# A nanobody interface on a Pedobacter DUF4259 protein

The nanobody covered an acidic surface of the DUF4259 domain-containing protein from Pedobacter, where helices and loops set aspartates and glutamates around a few hydrophobic side chains. All structures and binding effects described here were computed, and none was measured experimentally.

Target sequence: MGAWGIKNFENDTAVDWLNDFQPEGNTAEIEEILDQVLAEKDFIDDEESFITLAFLELLAVKLNLTQTTMETNIAFPITRALIEKTIKATHKILFFENHSELRELWEESEEYTPWQDYQSFLIKILTDYLITAGPGKNMDEPLSPVDKNSAWLPPDWNKN

Starting nanobody: QVQLQESGGGLVQPGGSLRLSCAASGSISRKHRMGWYRQTPGNQRELVATIYSRGNLKYADSLKGRFTISRENAENTVYLQMNSLKPEDTAIYYCKYTEPSLPTGSTDYWGQGTQVTVSS

Here is the predicted structure of the unmutated complex.
């Protein structure tokens, strides 16, 4: 086990981003970063990728689908559109062939497969949440976190 | 520490060509990207081209086809071939060297810049 973890706040870029992330009820700043990732035709730099993955994890945490040791007292509306955009950007970072600097870094580490598995786990719990929440009337309608006492909580990554 | 040595700038007539060179020396990491940015008076630096560790290329959309970035194998030197130059290409061109890192993120190094002037 190396000194650094595979989770999305276990790096300096993500921690620095979260400390500066002050949406004030507005997600335009993070959406701009997601749009840059989605629009990239050539090669995605590592910084946007770190931030995209950090936001993927933050969404799951704010919806009570997983846990973090990071302080996440940050309020913003979470919508189906936002979750789907974040998942789409994440998929591009992880799976588009020869397209991501962050993936290239992980491919050379011993933690590549665990890292990919962790990101896929986050995608799955968010996707399952969206299926359970149903289509709703509007892609932009704010969604509610899962009740922490619910029998429908997803599996814990740290438990078999 | 990384040091960058840029060269190849100068005065050229419209329609002409120039080739910029940037050599990196010092503690060069195996994983790095190098690229060119340019700056006109009163404006922020803008991307011109980047070459990534595995050889992938990125260009500013407006410059694609006229400008070509390339790398000399095993020498940590990148070139920018600039063809069909126009007066609006007049700028200071900066070499950038970036080391990405899983735990700490990217570290950037900049050259001092080289002037390109396109004028009759």
């Amino acid at each position: 086990m190396g000194a650094w973890g595979i989770k999305n706040f276990e790096n300096d870029t993500a921690v620095d981003w979260l400390n500066d992330f002050q949406p004030e009820g507005n997600t335009a700043e993070i959406e701009e970063i997601l749009d840059q990732v989605l629009a990239e035709k050539d090669f995605i730099d590592d910084e946007e990728s770190f931030i995209t993955l950090a936001f993927l994890e933050l969404l799951a945490v704010k919806l009570n689908l997983t846990q973090t040791t990071m302080e996440t007292n940050i309020a913003f509306p979470i919508t189906r559109a936002l979750i789907e955009k974040t998942i789409k950007a994440t998929h591009k970072i992880l799976f588009f062939e020869n397209h991501s600097e962050l993936r290239e870094l992980w491919e050379e580490s011993e933690e590549y497969t665990p890292w990919q598995d962790y990101q896929s786990f986050l995608i799955k719990i968010l996707t399952d949440y969206l299926i359970t929440a149903g289509p709703g009337k509007n892609m932009d309608e704010p969604l509610s976190p899962v009740d922490k006492n619910s029998a429908w909580l997803p599996p814990d990554w740290n438990k078999n | 520490q990384v040091q960058l040595q840029e060269s190849g700038g100068g005065l050229v007539q419209p329609g002409g060509s120039l080739r910029l060179s940037c050599a990196a020396s010092g503690s060069i990491s195996r994983k790095h990207r190098m690229g060119w940015y340019r700056q006109t008076p009163g404006n922020q630096r803008e991307l011109v081209a980047t070459i990534y560790s595995r050889g992938n290329l990125k260009y500013a959309d407006s410059l694609k086809g006229r400008f070509t970035i390339s790398r000399e194998n095993a020498e940590n030197t990148v070139y920018l071939q600039m063809n069909s130059l126009k007066p609006e290409d007049t700028a200071i061109y900066y070499c950038k060297y970036t080391e990405p890192s899983l735990p700490t993120g990217s570290t950037d190094y900049w050259g001092q810049g080289t002037q390109v002037t396109v004028s009759s």

Numbering is sequential along each chain and follows no antibody scheme. Each variant was compared with the reference, meaning the best design up to that point.

## The CDR3 tip and the CDR2 contacts

P103G replaced a CDR3 proline that lay against target W4 and shared a backbone hydrogen bond with target D12. The predicted effect was positive, and the variant became the reference. Glycine kept the hydrogen bond and lost the W4 contact, while binder R54 gained a salt bridge to target E108. Release from proline's rigid ring may have let the loop settle more comfortably.

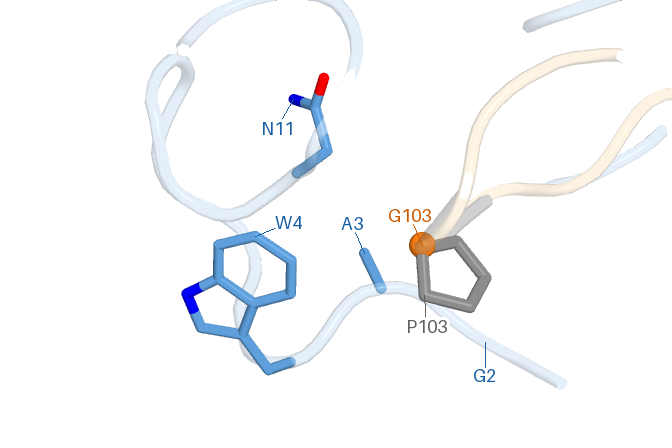
P103G beside target G2, A3, W4 and N11, with the old side chain gray, the new residue orange and the target blue. In every panel, a dashed line is a polar contact in that particular model; the text goes by what most predictions agree on, which may be fewer bonds.

K58L+S101A altered two loops. In CDR2, K58 lay against target E40 and D42, formed salt bridges with E40 and D45, and hydrogen-bonded to the F43 backbone. In CDR3, S101 only grazed target M1, D46, F50 and L105. The pair had a strongly negative predicted effect, and no reliable binding pose emerged. Leucine cannot reproduce lysine's polar bonds, a plausible cause, although the substitutions were not separated.

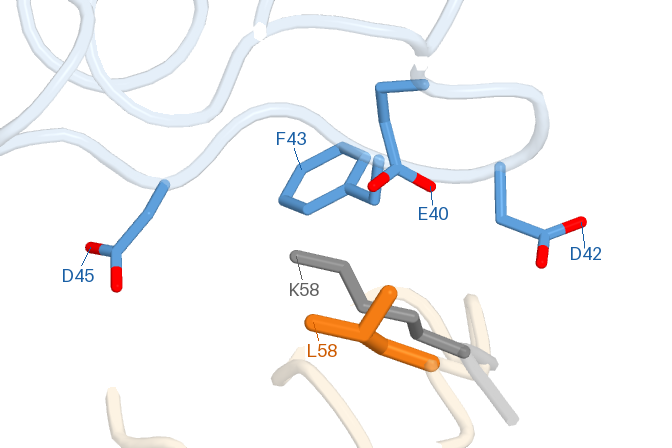
K58L with target E40, D42, F43 and D45.

Y52L exchanged a CDR2 tyrosine that rested on target F43 and E101 and hydrogen-bonded to D45. Its predicted effect was strongly negative, leaving the nanobody's placement uncertain. The site probably needed the ring, the hydroxyl or both, and leucine offered neither.

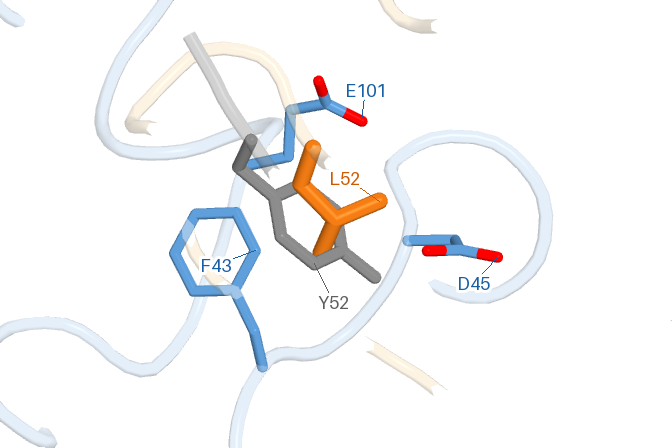
Y52L with target F43, D45 and E101.

K58A shortened the lysine that engaged the target loop from E40 to D45. The predicted effect was negative by a wide margin, with no dependable pose. Because binder S101 was unchanged, this variant isolated the lysine, whose charged tip probably anchored CDR2 to the acidic loop.

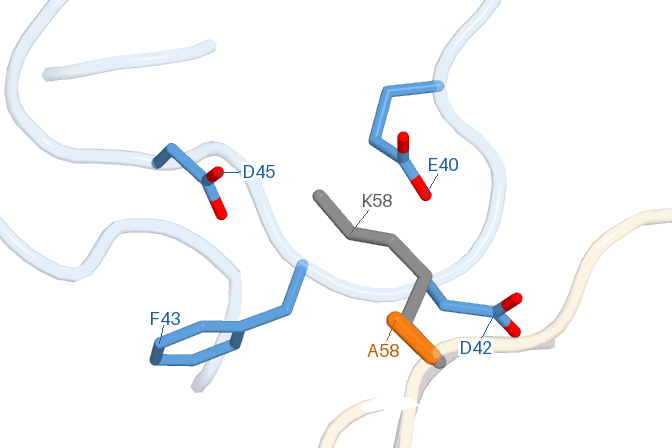
K58A, superimposed on the earlier design's pose, with target E40, D42, F43 and D45.

## The helical face around target L105

S53F+P100K changed a CDR2 serine with no persistent target contact and a CDR3 proline that touched target D46, E101 and L105. Together they had a positive predicted effect, and both joined G103 in the reference. F53 lay across target E104, L105 and E108, while K100 formed a salt bridge with D46 and still touched L105.

Binder N56, Y59 and L102 gained hydrogen bonds to target E104, D42 and A3, respectively, although binder K31 lost its salt bridge and R33 some packing. Covering the helix with a ring and pairing an aspartate with lysine could each have helped.

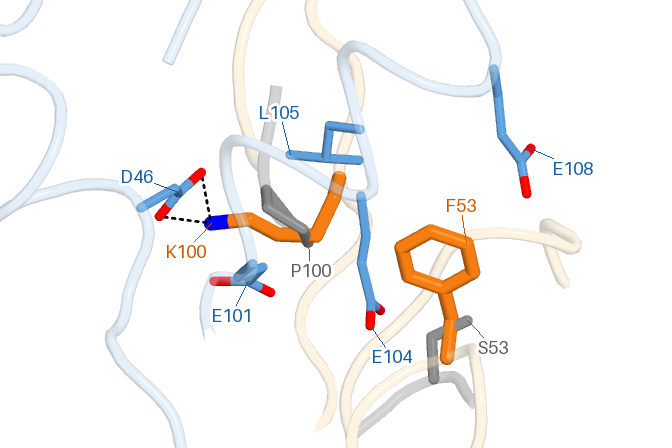
S53F+P100K with target D46, E101, E104, L105 and E108.

In R30K+G103I, the CDR1 arginine had formed a salt bridge with target E108, and the CDR3 glycine now only brushed target G2 and A3. The predicted effect was roughly neutral, so the reference stood. K30 held no lasting contact, and I103 remained as peripheral as glycine. Unless opposing effects cancelled, neither that salt bridge nor a tiny residue at binder position 103 seemed essential.

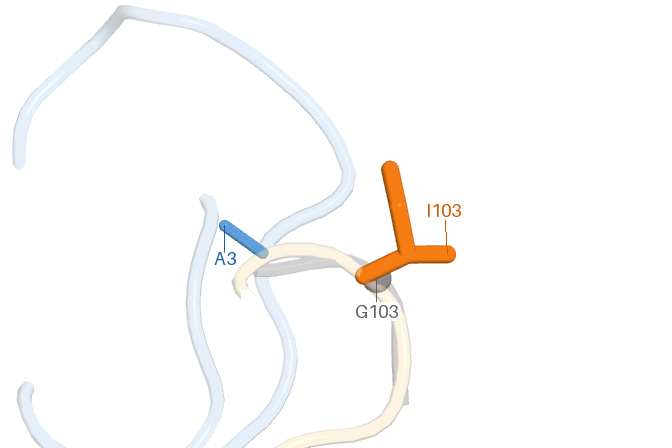
G103I beside target A3.

Y52R+L102M replaced the tyrosine contacting target F43, D45 and E101, along with a CDR3 leucine that sat on target L105 and W106 and shared a backbone hydrogen bond with A3. A large negative effect was predicted, and the complex could not be modelled with confidence. Added positive charge apparently could not make up for an altered fit, even on this acidic surface, though either substitution could have been responsible.

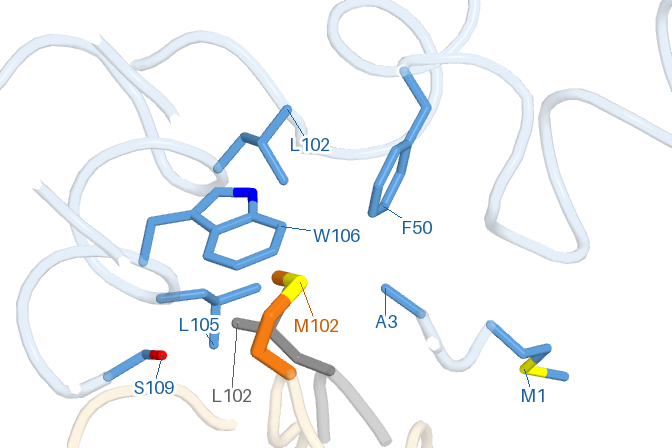
Binder L102M among target M1, A3, F50, L102, L105, W106 and S109.

F53R put arginine in place of the ring spanning target E104, L105 and E108. The predicted effect was negative. R53 touched L105 and formed a salt bridge with E108, but the E104 contact disappeared, as did the hydrogen bonds from binder N56 and Y59. Broad packing seemed more valuable here than another charge pair.

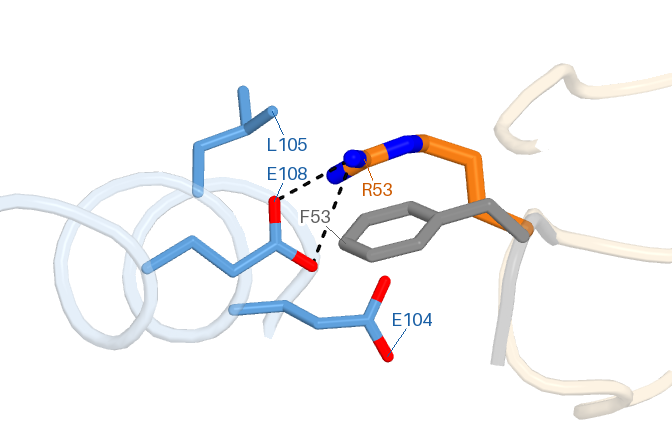
F53R with target E104, L105 and E108.

Y52V+L102I introduced beta-branched residues for the tyrosine at target F43, D45 and E101 and the leucine at target L105 and W106. The prediction was strongly negative. V52 retained only the F43 contact, whereas I102 kept the leucine's partners and added packing against target A3 and F50. Binder F53 lost its contacts with target E104 and L105, and binder R33 its salt bridge to target D46. These losses probably outweighed the gains, which included new salt bridges elsewhere.

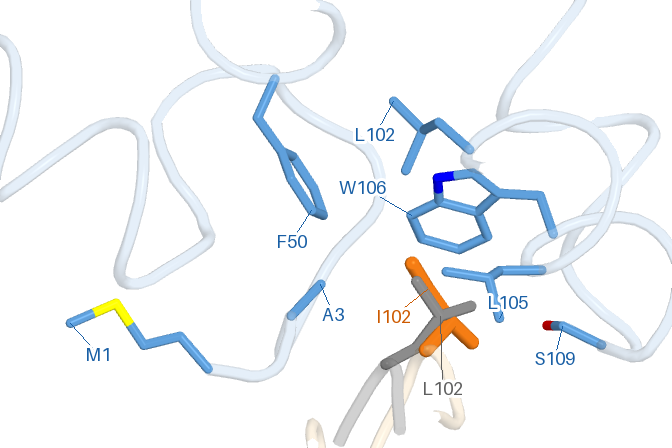
Binder L102I among target M1, A3, F50, L102, L105, W106 and S109.

F53L+S106R changed the ring lying on target E104, L105 and E108 and a CDR3 serine that skimmed target M1. This combination had a sharply negative predicted effect. R106 rested against M1 and formed a salt bridge with target E47, but L53 scarcely reached E108. Uncovering the helix was the likelier cost, although harm from the arginine could not be excluded.

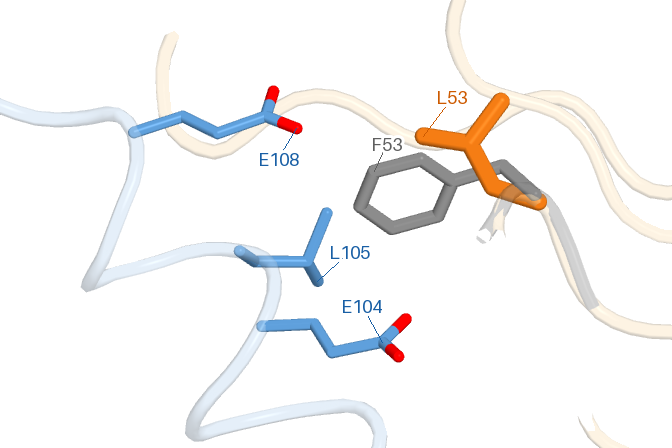
F53L with target E104, L105 and E108.

## CDR2 between the target loop and helix

Y52L+R54H replaced both the tyrosine beside target F43, D45 and E101 and an arginine that lay on target E104 and formed salt bridges with E107 and E108. The predicted effect was strongly negative, and no convincing pose was found. Histidine, shorter and mostly uncharged, would probably pair poorly with these glutamates, but Y52L alone had already produced a similar result.

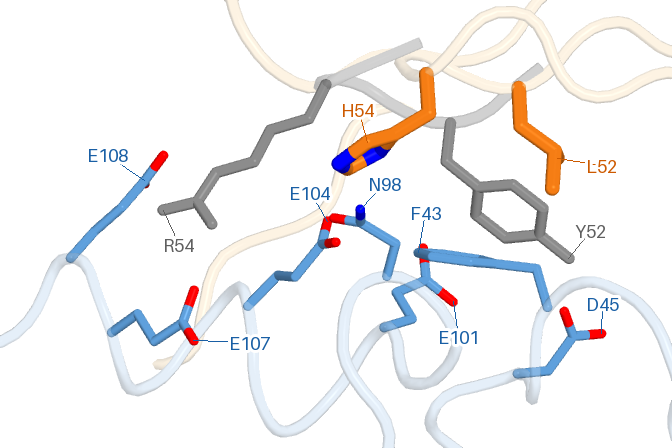
Y52L+R54H with target F43, D45, N98, E101, E104, E107 and E108.

F53M+N56I altered the ring on the target helix and a CDR2 asparagine that touched target F43 and hydrogen-bonded to E104. The variant carried a large negative predicted effect. M53 contacted only E104, I56 lay against target F43 and N98 without the hydrogen bond, and binder R54 lost both salt bridges. The aliphatic replacements apparently supported neither the ring's coverage nor the polar network beside it.

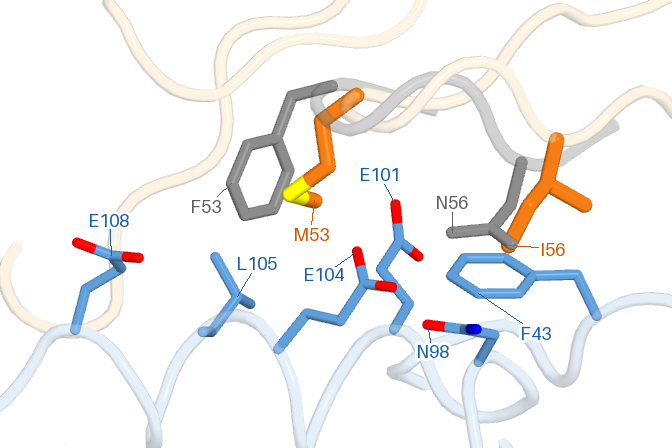
F53M+N56I with target F43, N98, E101, E104, L105 and E108.

## The target N-terminus and the adjoining helix

L102K placed a charge where the binder's leucine met target L105 and W106 and bonded to the A3 backbone. The predicted effect was heavily negative, with no trustworthy pose. Burying an ammonium group among hydrophobic side chains was probably costly, however acidic the surrounding surface.

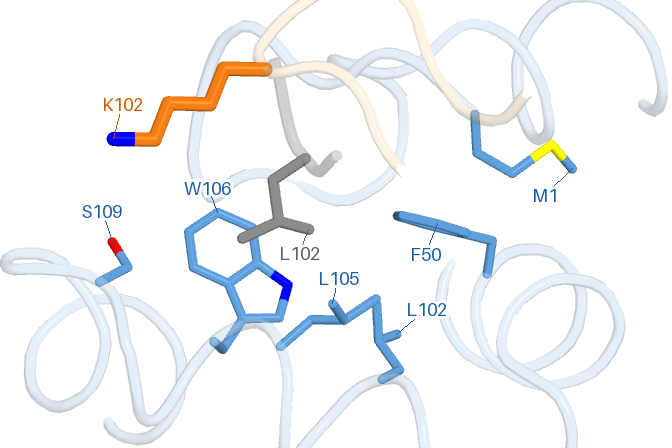
Binder L102K, superimposed on the earlier design's pose, with target M1, F50, L102, L105, W106 and S109.

K58L+L102I exchanged the lysine paired with target E40 and D45 and the leucine resting on target L105 and W106. A strongly negative effect was predicted, and the binding pose was unresolved. Given the K58A result, losing the lysine could have sufficed, so the isoleucine's contribution remained unknown.

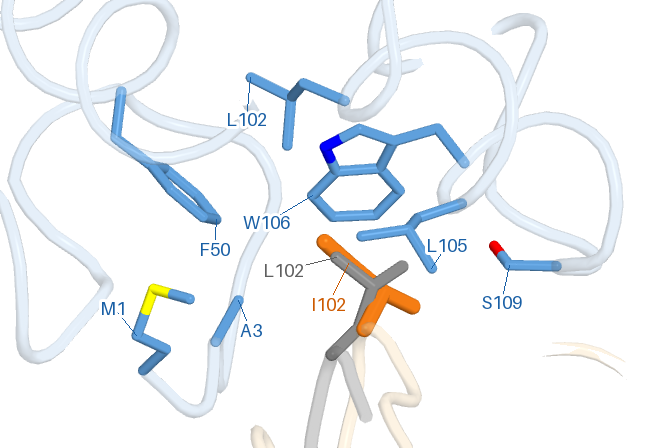
Binder L102I with target M1, A3, F50, L102, L105, W106 and S109.

K100F+G103Q changed the CDR3 lysine that paired with target D46 and touched L105, plus the glycine at the edge of target G2 and A3. The predicted effect was negative and large. F100 lay against target D46, E101 and L105, and Q103 made a backbone hydrogen bond with target D12. The likely penalty was a bulky nonpolar ring against carboxylates in place of a salt bridge, though this was not isolated.

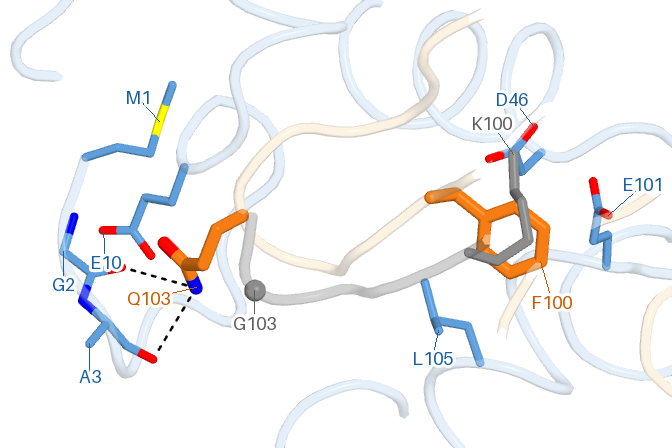
K100F+G103Q with target M1, G2, A3, E10, D46, E101 and L105.

K31Y+T98S replaced a CDR1 lysine that leaned on target E108 and a CDR3 threonine without a stable target contact. The predicted effect was positive, and both substitutions entered the reference. Y31 reached target M1, L105 and E108, binder L102 gained packing against target A3, and S98 still made no steady contact. The tyrosine may have extended the hydrophobic contact area, although an indirect contribution from serine remained possible.

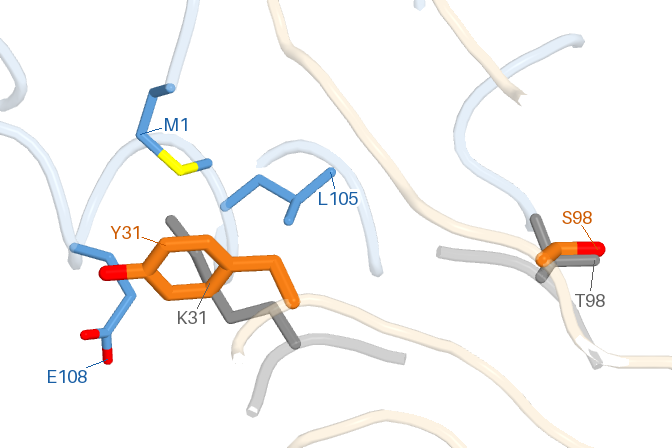
K31Y+T98S with target M1, L105 and E108.

F53S returned the starting serine to the position covering target E104, L105 and E108. Its predicted effect was strongly negative. S53 made no sustained contact, and binder K58 and L102 lost some packing, despite new contacts from binder Y31 and N56. This single substitution showed that the phenylalanine mattered in its own right, probably by seating CDR2 against the helix.

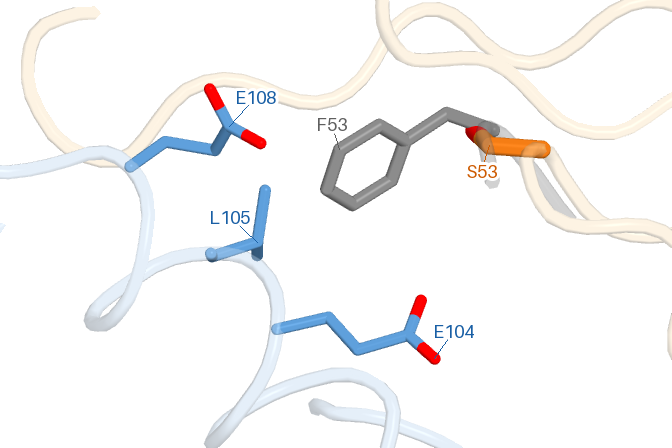
F53S with target E104, L105 and E108.

## The interface as a whole

The best design was P103G+S53F+P100K+K31Y+T98S. Relative to the starting nanobody, the combined predicted effect was strongly positive, and the interface was modelled with confidence.

Final sequence: QVQLQESGGGLVQPGGSLRLSCAASGSISRYHRMGWYRQTPGNQRELVATIYFRGNLKYADSLKGRFTISRENAENTVYLQMNSLKPEDTAIYYCKYSEKSLGTGSTDYWGQGTQVTVSS

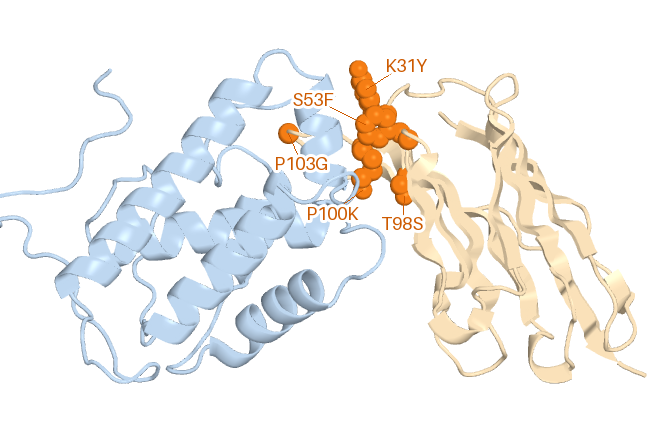
The final complex, with the target pale blue, the binder pale orange and side chains that differ from the start shown as orange spheres.

The predictions favored a binder with aromatic and hydrophobic packing surrounded by well-placed positive charges. Binder Y52 supplied a ring against target F43 and a hydrogen bond to D45, binder F53 covered the helix around target L105, and binder L102 met target L105 and W106. Binder K58 provided a long cationic side chain for target E40 and D45. Tyrosine at binder position 31 and lysine at 100 were also favored, though only within paired substitutions, and position 103 did better without proline. Binder R33 and R54 formed further salt bridges but were never varied alone.

The predictions argued against removing the rings at binder positions 52 and 53, making 58 or probably 100 nonpolar, and putting a charge at 102. Additional salt bridges did not appear to compensate for lost aromatic packing.